Nanobody variants against a RelE/ParE family toxin

The target was a RelE/ParE family toxin from a type II toxin-antitoxin system.

Target sequence: MEIKVIYTDEFKNDLKKIKDKTIQDRVEKIIQKIIDNPKVGKPLCYDLAGLRSMRIPPFRLIYEFTEDKIVLHKFGHRKKVYK

Starting nanobody, numbered sequentially along the chain: EVQLVESGGGLVQPGGSLTLSCAASGFAFSNAYNAWYRQAPGKKRELVAGVSTSGATDYMDSVKGRFTISRDNAKNSVYLQMNSLRAEDTAVYYCAALVFSPEGLATQYWGQGTLVTVSS

Structure prediction before any mutation:
Amino acid sequence: MEIKVIYTDEFKNDLKKIKDKTIQDRVEKIIQKIIDNPKVGKPLCYDLAGLRSMRIPPFRLIYEFTEDKIVLHKFGHRKKVYK
Amino acid sequence: EVQLVESGGGLVQPGGSLTLSCAASGFAFSNAYNAWYRQAPGKKRELVAGVSTSGATDYMDSVKGRFTISRDNAKNSVYLQMNSLRAEDTAVYYCAALVFSPEGLATQYWGQGTLVTVSS
């Protein structure tokens, strides 16, 4: 089963703010991990129900997995990304 | 059409070496995360090594120090140098590419696989 990965304009803009190439390399690796196991990220609760989080310290990657699609929503510092 | 064609598999004795190659076409090779996966009989396919668009590498713990992934953007090719081979490395090895597009899509493509057998 092929899984489609979609990254939003917000996610793209979030990555552009990161100057450190090593963080961008880690994001590519984390996207591959999500494709390999879409439920790998920590499920989020309350207003963020249905979303999952992966750690790339000090950052978090927020995504959703439904049926055959992964949507990468946000990438940012753990203290701000959930707002 | 995207194509990934693996080669270099074969039979080798424990402690031996092999180089796997993957020739890629049909996409902007420099915009892909490339990886090698393997699947042994009765086991799940597992990520062996990956190389980012900027050339940063990563490996599963059991192959660190023995395997080296590399990419050659001029030849649109990805390589896996496998040294100090062990029986547990026996598997079909697959080349994979995660291709990032400007539309905001990332699509994973697979090769057909090449068999590596490590046996006395």

Every gain, loss and unchanged result below, like every structure, was computed rather than measured.

The first design carried Tyr33Arg in the binder's CDR1, where tyrosine had rested against Glu28, Lys29 and Gln32 of a target helix. Predicted affinity rose, and this became the running best. Arginine kept the contacts with Glu28 and Lys29 but not Gln32, and binder Asp58 lost its salt bridge to target Lys29. A positive charge near the acidic Glu28 may have helped, although no salt bridge formed there.

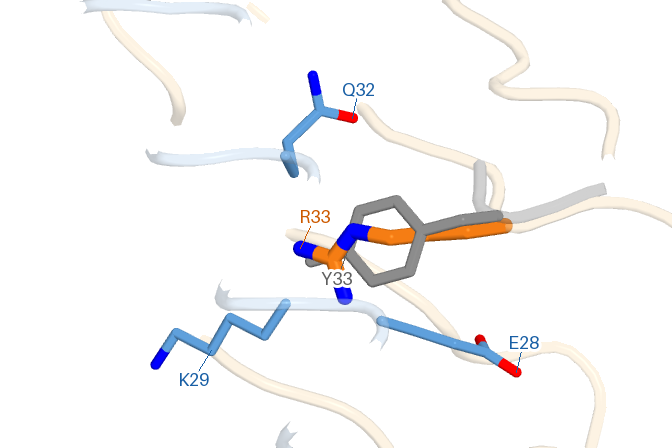
Tyr33Arg, with the old side chain in gray, the new one in orange and target Glu28, Lys29 and Gln32 in blue. The close-ups each come from a single predicted structure, whose polar contacts are dashed; the text goes by what most predictions agree on, which may be fewer bonds.

Leu98Gln changed a CDR3 leucine that lay against target Gln32 and Ile35. The design ranked far worse. It could not be placed reliably on the target, perhaps because a polar amide is a poor partner for the hydrophobic Ile35.

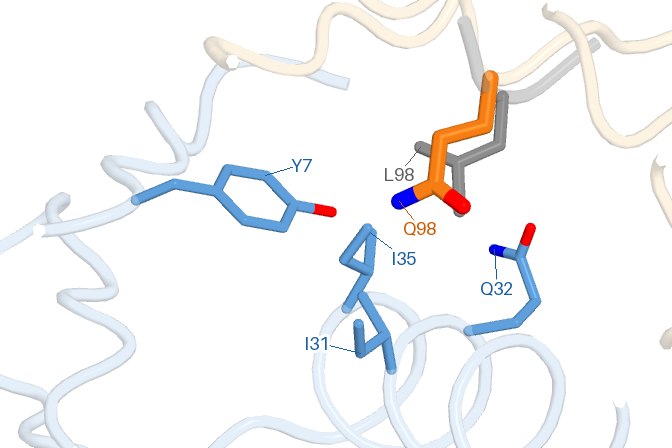
Leu98Gln beside target Tyr7, Ile31, Gln32 and Ile35.

Ser54Tyr replaced a CDR2 serine that hydrogen bonded to target Asp25. Computed binding stayed about level, and the mutation was not kept. The ring lay against target Lys21, Gln24 and Asp25, so broader contact may have offset the lost hydrogen bond.

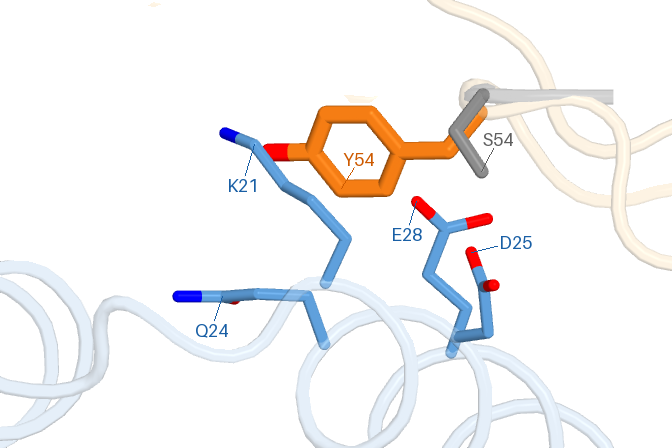
Ser54Tyr with target Lys21, Gln24, Asp25 and Glu28.

Thr53Lys and Leu105Ser came together. The CDR2 threonine had touched target Glu28 and made both backbone and side-chain hydrogen bonds to it, while the CDR3 leucine only grazed target Val5, Ile6 and Tyr7. The modelled interface improved, and both mutations entered the running best. Lysine kept the backbone bond and formed a salt bridge with Glu28, while serine remained peripheral. Either the charge pair or the removal of a little-used hydrophobic side chain could have been responsible.

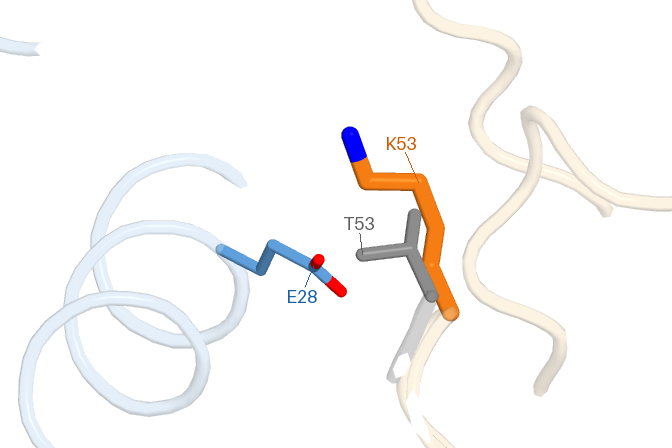
Thr53Lys next to target Glu28.

Asp58Tyr altered a CDR2 aspartate that leaned on target Lys29. Predicted affinity fell sharply, and no dependable binding geometry emerged. A small acid probably suited the neighbouring lysine much better than a bulky, neutral ring.

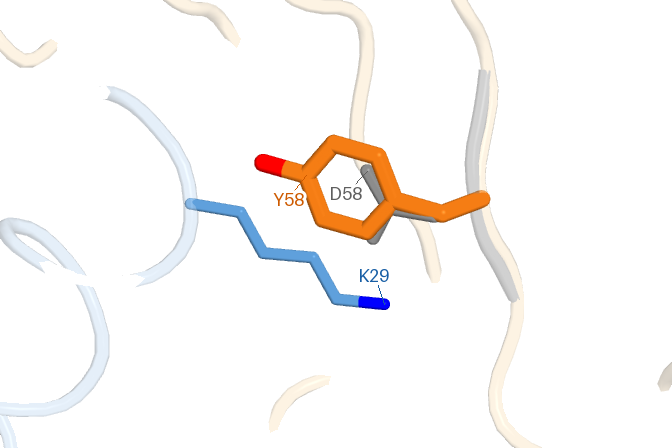
Asp58Tyr laid onto the earlier design's pose, with target Lys29.

The next design combined Ala28Thr, at a CDR1 position without lasting target contact, with Lys53Thr, which removed the lysine paired with target Glu28. It ranked about the same, so the running best stood. Binder Thr28 found no steady partner either, and Thr53 restored a hydrogen bond in place of the salt bridge. Target Glu28 seemed about equally well served by either interaction.

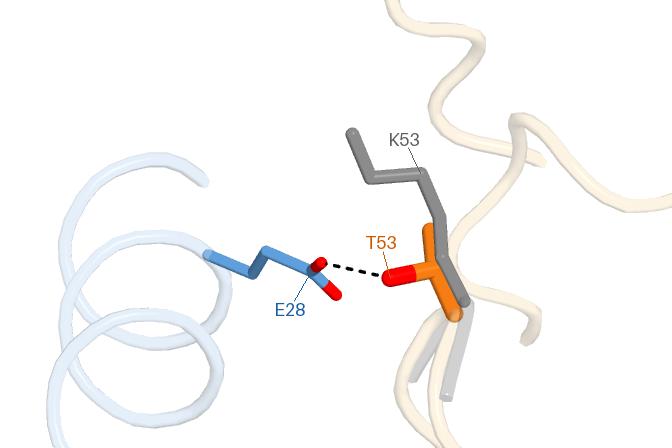
Lys53Thr next to target Glu28.

Lys53Pro and Gly104Asp changed that same lysine and a CDR3 glycine whose backbone bonded to the backbone of target Tyr7. Computed binding went down steeply. Aspartate preserved the Tyr7 bond, but proline, which has neither a charge nor a backbone NH, lost the salt bridge and backbone bond to target Glu28. Elsewhere, binder Arg33 replaced Tyr37 in bonding to target Gln32, binder Glu103 reached target Lys12, and binder Ala56 left target Asp25. The lost Glu28 bonds were a plausible cause, though the mutations were not tested apart.

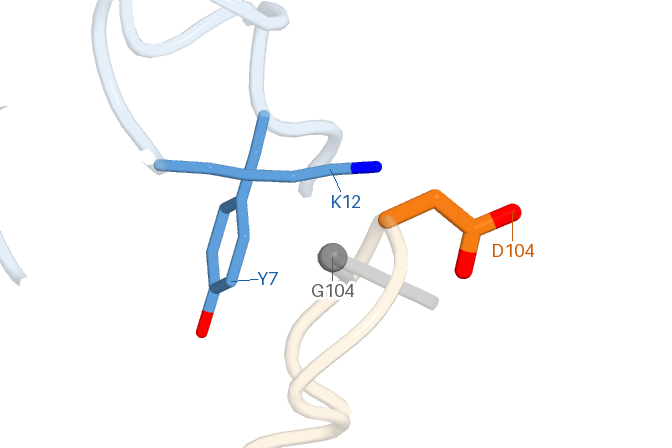
Gly104Asp with target Tyr7 and Lys12.

Ala106Leu enlarged a CDR3 alanine that touched Val5 in a target strand and paired with it backbone to backbone. Predicted affinity was lower. Leucine kept those interactions and reached target Tyr7, while binder Ser101 and Pro102 gained backbone hydrogen bonds to target Tyr7 and Lys12, respectively. These added contacts did not explain the decline.

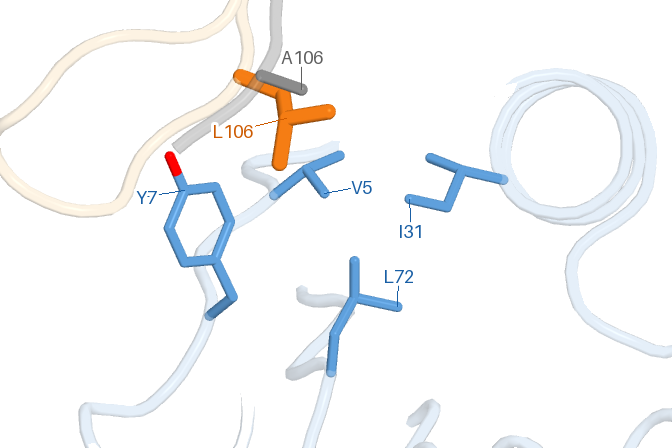
Ala106Leu among target Val5, Tyr7, Ile31 and Leu72.

Ala106Trp put an aromatic side chain in place of the same alanine beside target Val5. The modelled interface deteriorated greatly. Tryptophan retained the backbone bond and touched target Val5, Tyr7 and Ile31. Because the penalty grew from leucine to tryptophan, crowding next to the paired backbones was a likely reason.

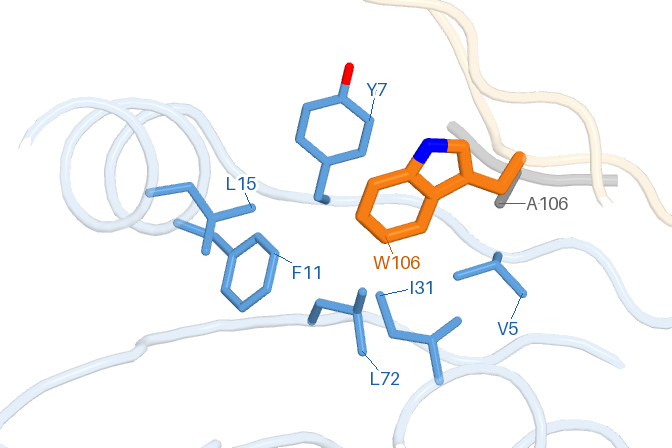
Ala106Trp among target Val5, Tyr7, Phe11, Leu15, Ile31 and Leu72.

Arg33Ser and Ser54Arg replaced the arginine lying against target Glu28 and Lys29 and the serine bonded to target Asp25. This design ranked far worse. Binder Arg54 touched target Lys21 and formed a salt bridge with Asp25, while binder Ser33 gave up the arginine's contacts for a hydrogen bond to target Gln32. Other contacts around Gln32 rearranged, and the framework's Tyr37 lost its bond to target Asp36. The disturbance along the helix may have outweighed the new salt bridge, but neither mutation was isolated.

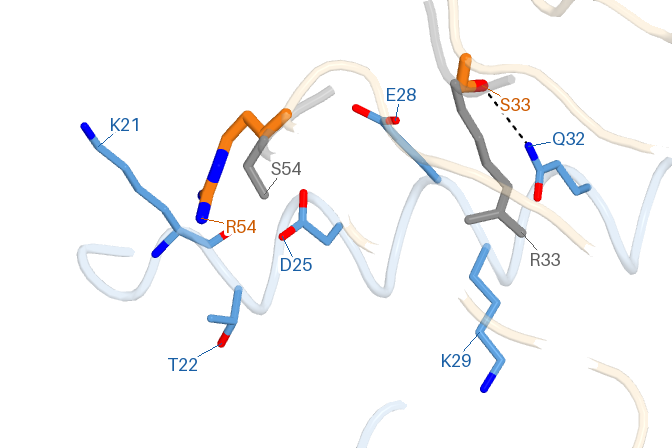
Arg33Ser and Ser54Arg with target Lys21, Asp25, Glu28, Lys29 and Gln32.

Ser54Arg was also paired with Lys53Thr, changing the serine bonded to target Asp25 and the lysine bridged to target Glu28. Computed binding went up, and the design became the running best. Binder Arg54 lay against target Lys21 and Asp25, bonding to the backbone of the former and forming a salt bridge with the latter. Threonine regained its hydrogen bond to Glu28. Binder Asp58 recovered its salt bridge to target Lys29, binder Tyr37 settled against target Gln32, and binder Glu103 gained a backbone bond to target Lys12. Moving the positive charge along by one residue probably let the pair engage both target acids well.

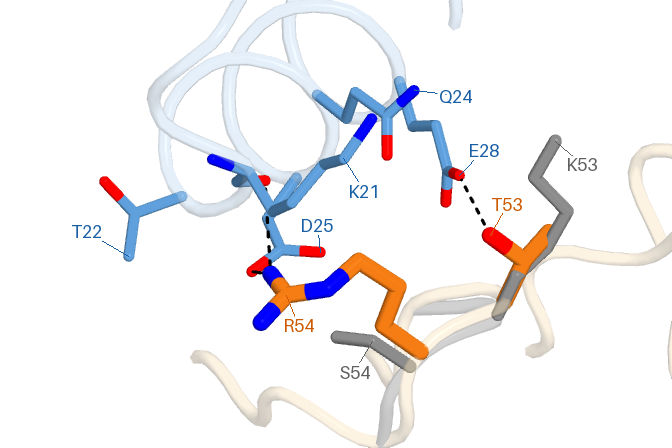
Ser54Arg and Lys53Thr with target Lys21, Gln24, Asp25 and Glu28.

Ser52Asn lengthened a CDR2 serine that sat against target Asp25 and hydrogen bonded to it. Predicted affinity was much lower, and the binder's placement became uncertain. The site may have had room for a hydroxyl but not for a larger amide.

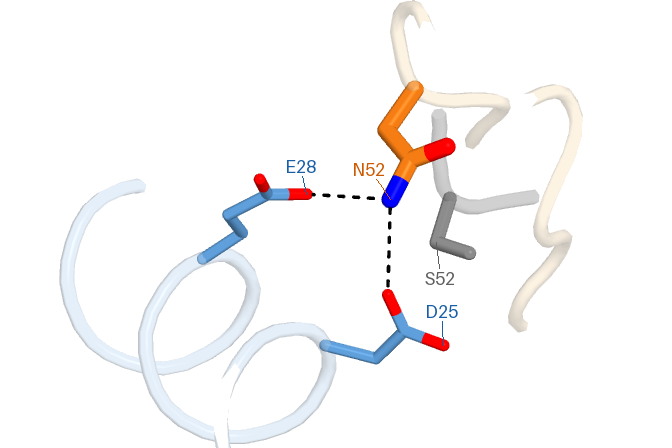
Ser52Asn near target Asp25 and Glu28.

Leu98Gly removed the side chain covering target Gln32 and Ile35. Computed binding went far down, with no well-defined complex. Together with the glutamine result, this suggested a need for nonpolar bulk here.

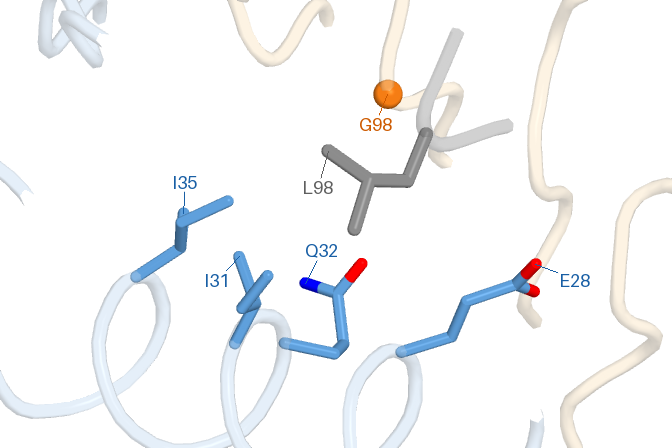
Leu98Gly with target Glu28, Ile31, Gln32 and Ile35.

Ser52Thr added a methyl group to the serine bonded to target Asp25. The design ranked worse. Threonine kept the bond and also touched target Glu28 and Lys29, but binder Asp58 lost its salt bridge and binder Tyr37 no longer lay against target Gln32. As with asparagine, extra volume seemed to disturb the fit, though less severely.

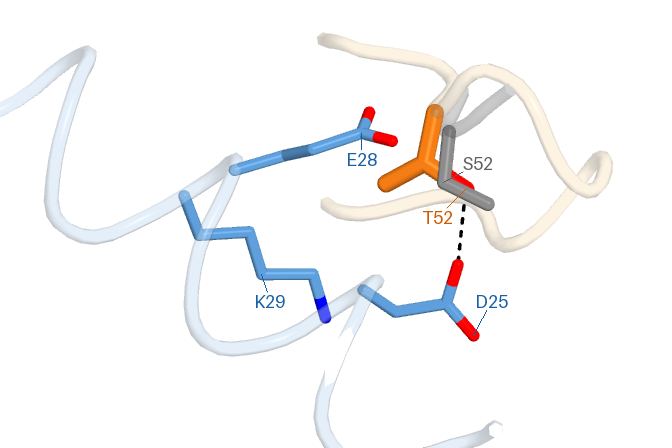
Ser52Thr near target Asp25, Glu28 and Lys29.

Arg33Lys exchanged the arginine against target Glu28 and Lys29 for another basic residue. Predicted affinity fell a long way, and no trustworthy bound arrangement was found. Positive charge alone was apparently insufficient. Arginine's flat guanidinium group, like the original tyrosine ring, may have offered a packing surface that lysine lacks.

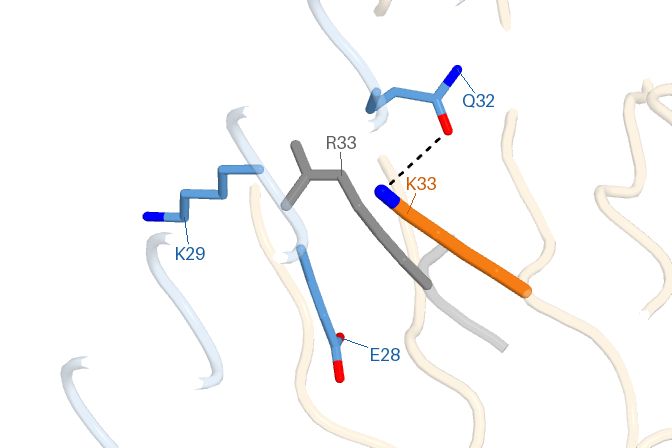
Arg33Lys with target Glu28, Lys29 and Gln32.

Ala28Ser and Phe29Val changed two CDR1 residues that had no persistent contact with the target. Computed binding was essentially unchanged, and neither mutation was carried forward. The replacements also stayed clear of the interface, which probably explained the indifference.

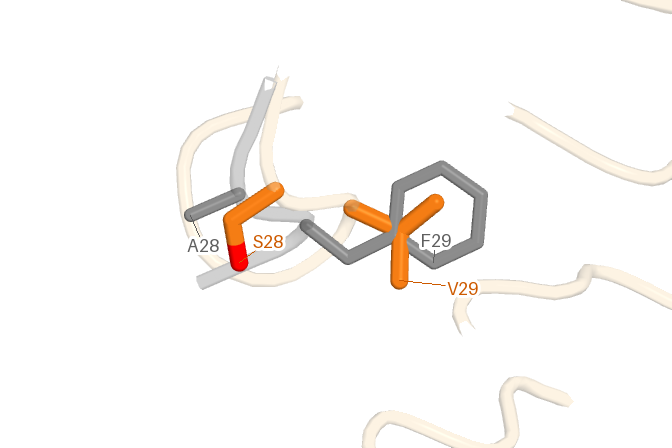
Ala28Ser and Phe29Val, with no target residue close enough to be drawn.

Arg54Lys replaced the arginine that held target Asp25 and the backbone of target Lys21. The modelled interface deteriorated. Lysine still touched Lys21, but bonded to target Gln24 and formed its salt bridge with target Glu28 instead. Its single amine presumably could not span the partners that the branched guanidinium had reached.

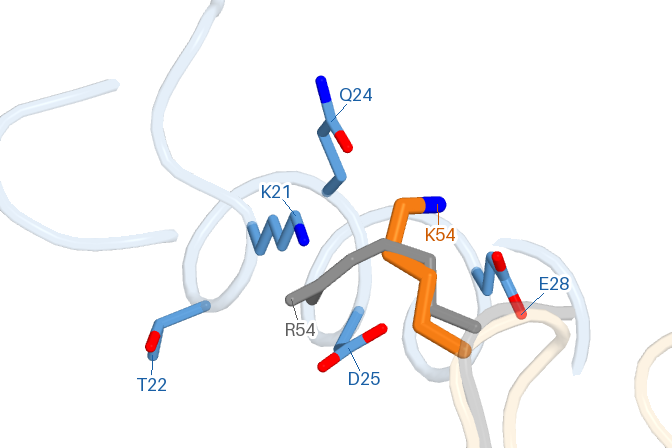
Arg54Lys with target Lys21, Gln24, Asp25 and Glu28.

Thr53His and Leu98Glu altered the threonine bonded to target Glu28 and the leucine against target Gln32 and Ile35. The design ranked far worse and had no reliable position on the target. A poorly tolerated charge beside Ile35 would fit the other results at binder position 98, although histidine may also have contributed.

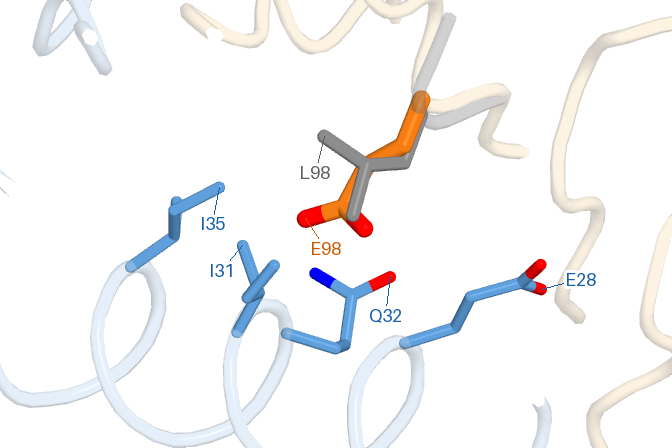
Leu98Glu laid onto the earlier design's pose, with target Glu28, Ile31, Gln32 and Ile35.

Arg54Ser and Ser105Tyr replaced the arginine engaging target Lys21 and Asp25 and the serine skimming target Val5, Ile6 and Tyr7. Predicted affinity fell. Binder Ser54 made only a hydrogen bond to Asp25, and Tyr105 gained no real contact. The interactions that binder Tyr37, Asp58 and Glu103 had acquired with the running best also disappeared. Losing the arginine was a plausible cause, but its effect could not be separated from the tyrosine's.

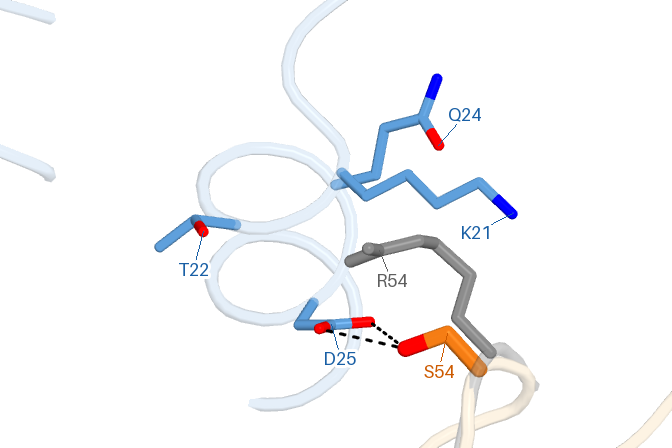
Arg54Ser with target Lys21, Thr22, Gln24 and Asp25.

The best design overall came from the pairing of Lys53Thr with Ser54Arg, and it ranked far better than the start. With position 53 back to threonine, it differed from the starting nanobody by Tyr33Arg, Ser54Arg and Leu105Ser, and its interface was predicted with confidence.

Final sequence: EVQLVESGGGLVQPGGSLTLSCAASGFAFSNARNAWYRQAPGKKRELVAGVSTRGATDYMDSVKGRFTISRDNAKNSVYLQMNSLRAEDTAVYYCAALVFSPEGSATQYWGQGTLVTVSS

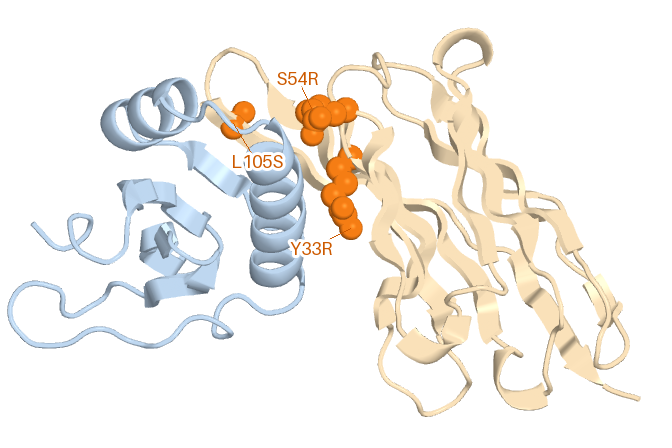
The whole final complex, with the target in pale blue, the binder in pale orange and the side chains that differ from the start as orange spheres.

The predictions favored a binder that followed the chemistry of the target helix from Lys21 to Asp36. Around target Asp25, Glu28 and Lys29, that meant arginines at binder positions 33 and 54, a small serine at 52, threonine or lysine at 53, and aspartate at 58. Further along, they favored the nonpolar binder Leu98 against target Gln32 and Ile35. Binder Tyr37 and Gln108 supplied hydrogen bonds nearby, though neither was varied. On the target strand, binder Gly104 and Ala106 paired through their backbones with Tyr7 and Val5, and a small side chain was preferred at 106. Binder position 105 made little contact, and 28 and 29 tolerated the mutations tried.

The changes to avoid, by these predictions, were added bulk at binder positions 52, 58 or 106, a polar or absent side chain at 98, lysine in place of either arginine, and possibly proline at 53. Touching more of the target did not by itself raise predicted affinity.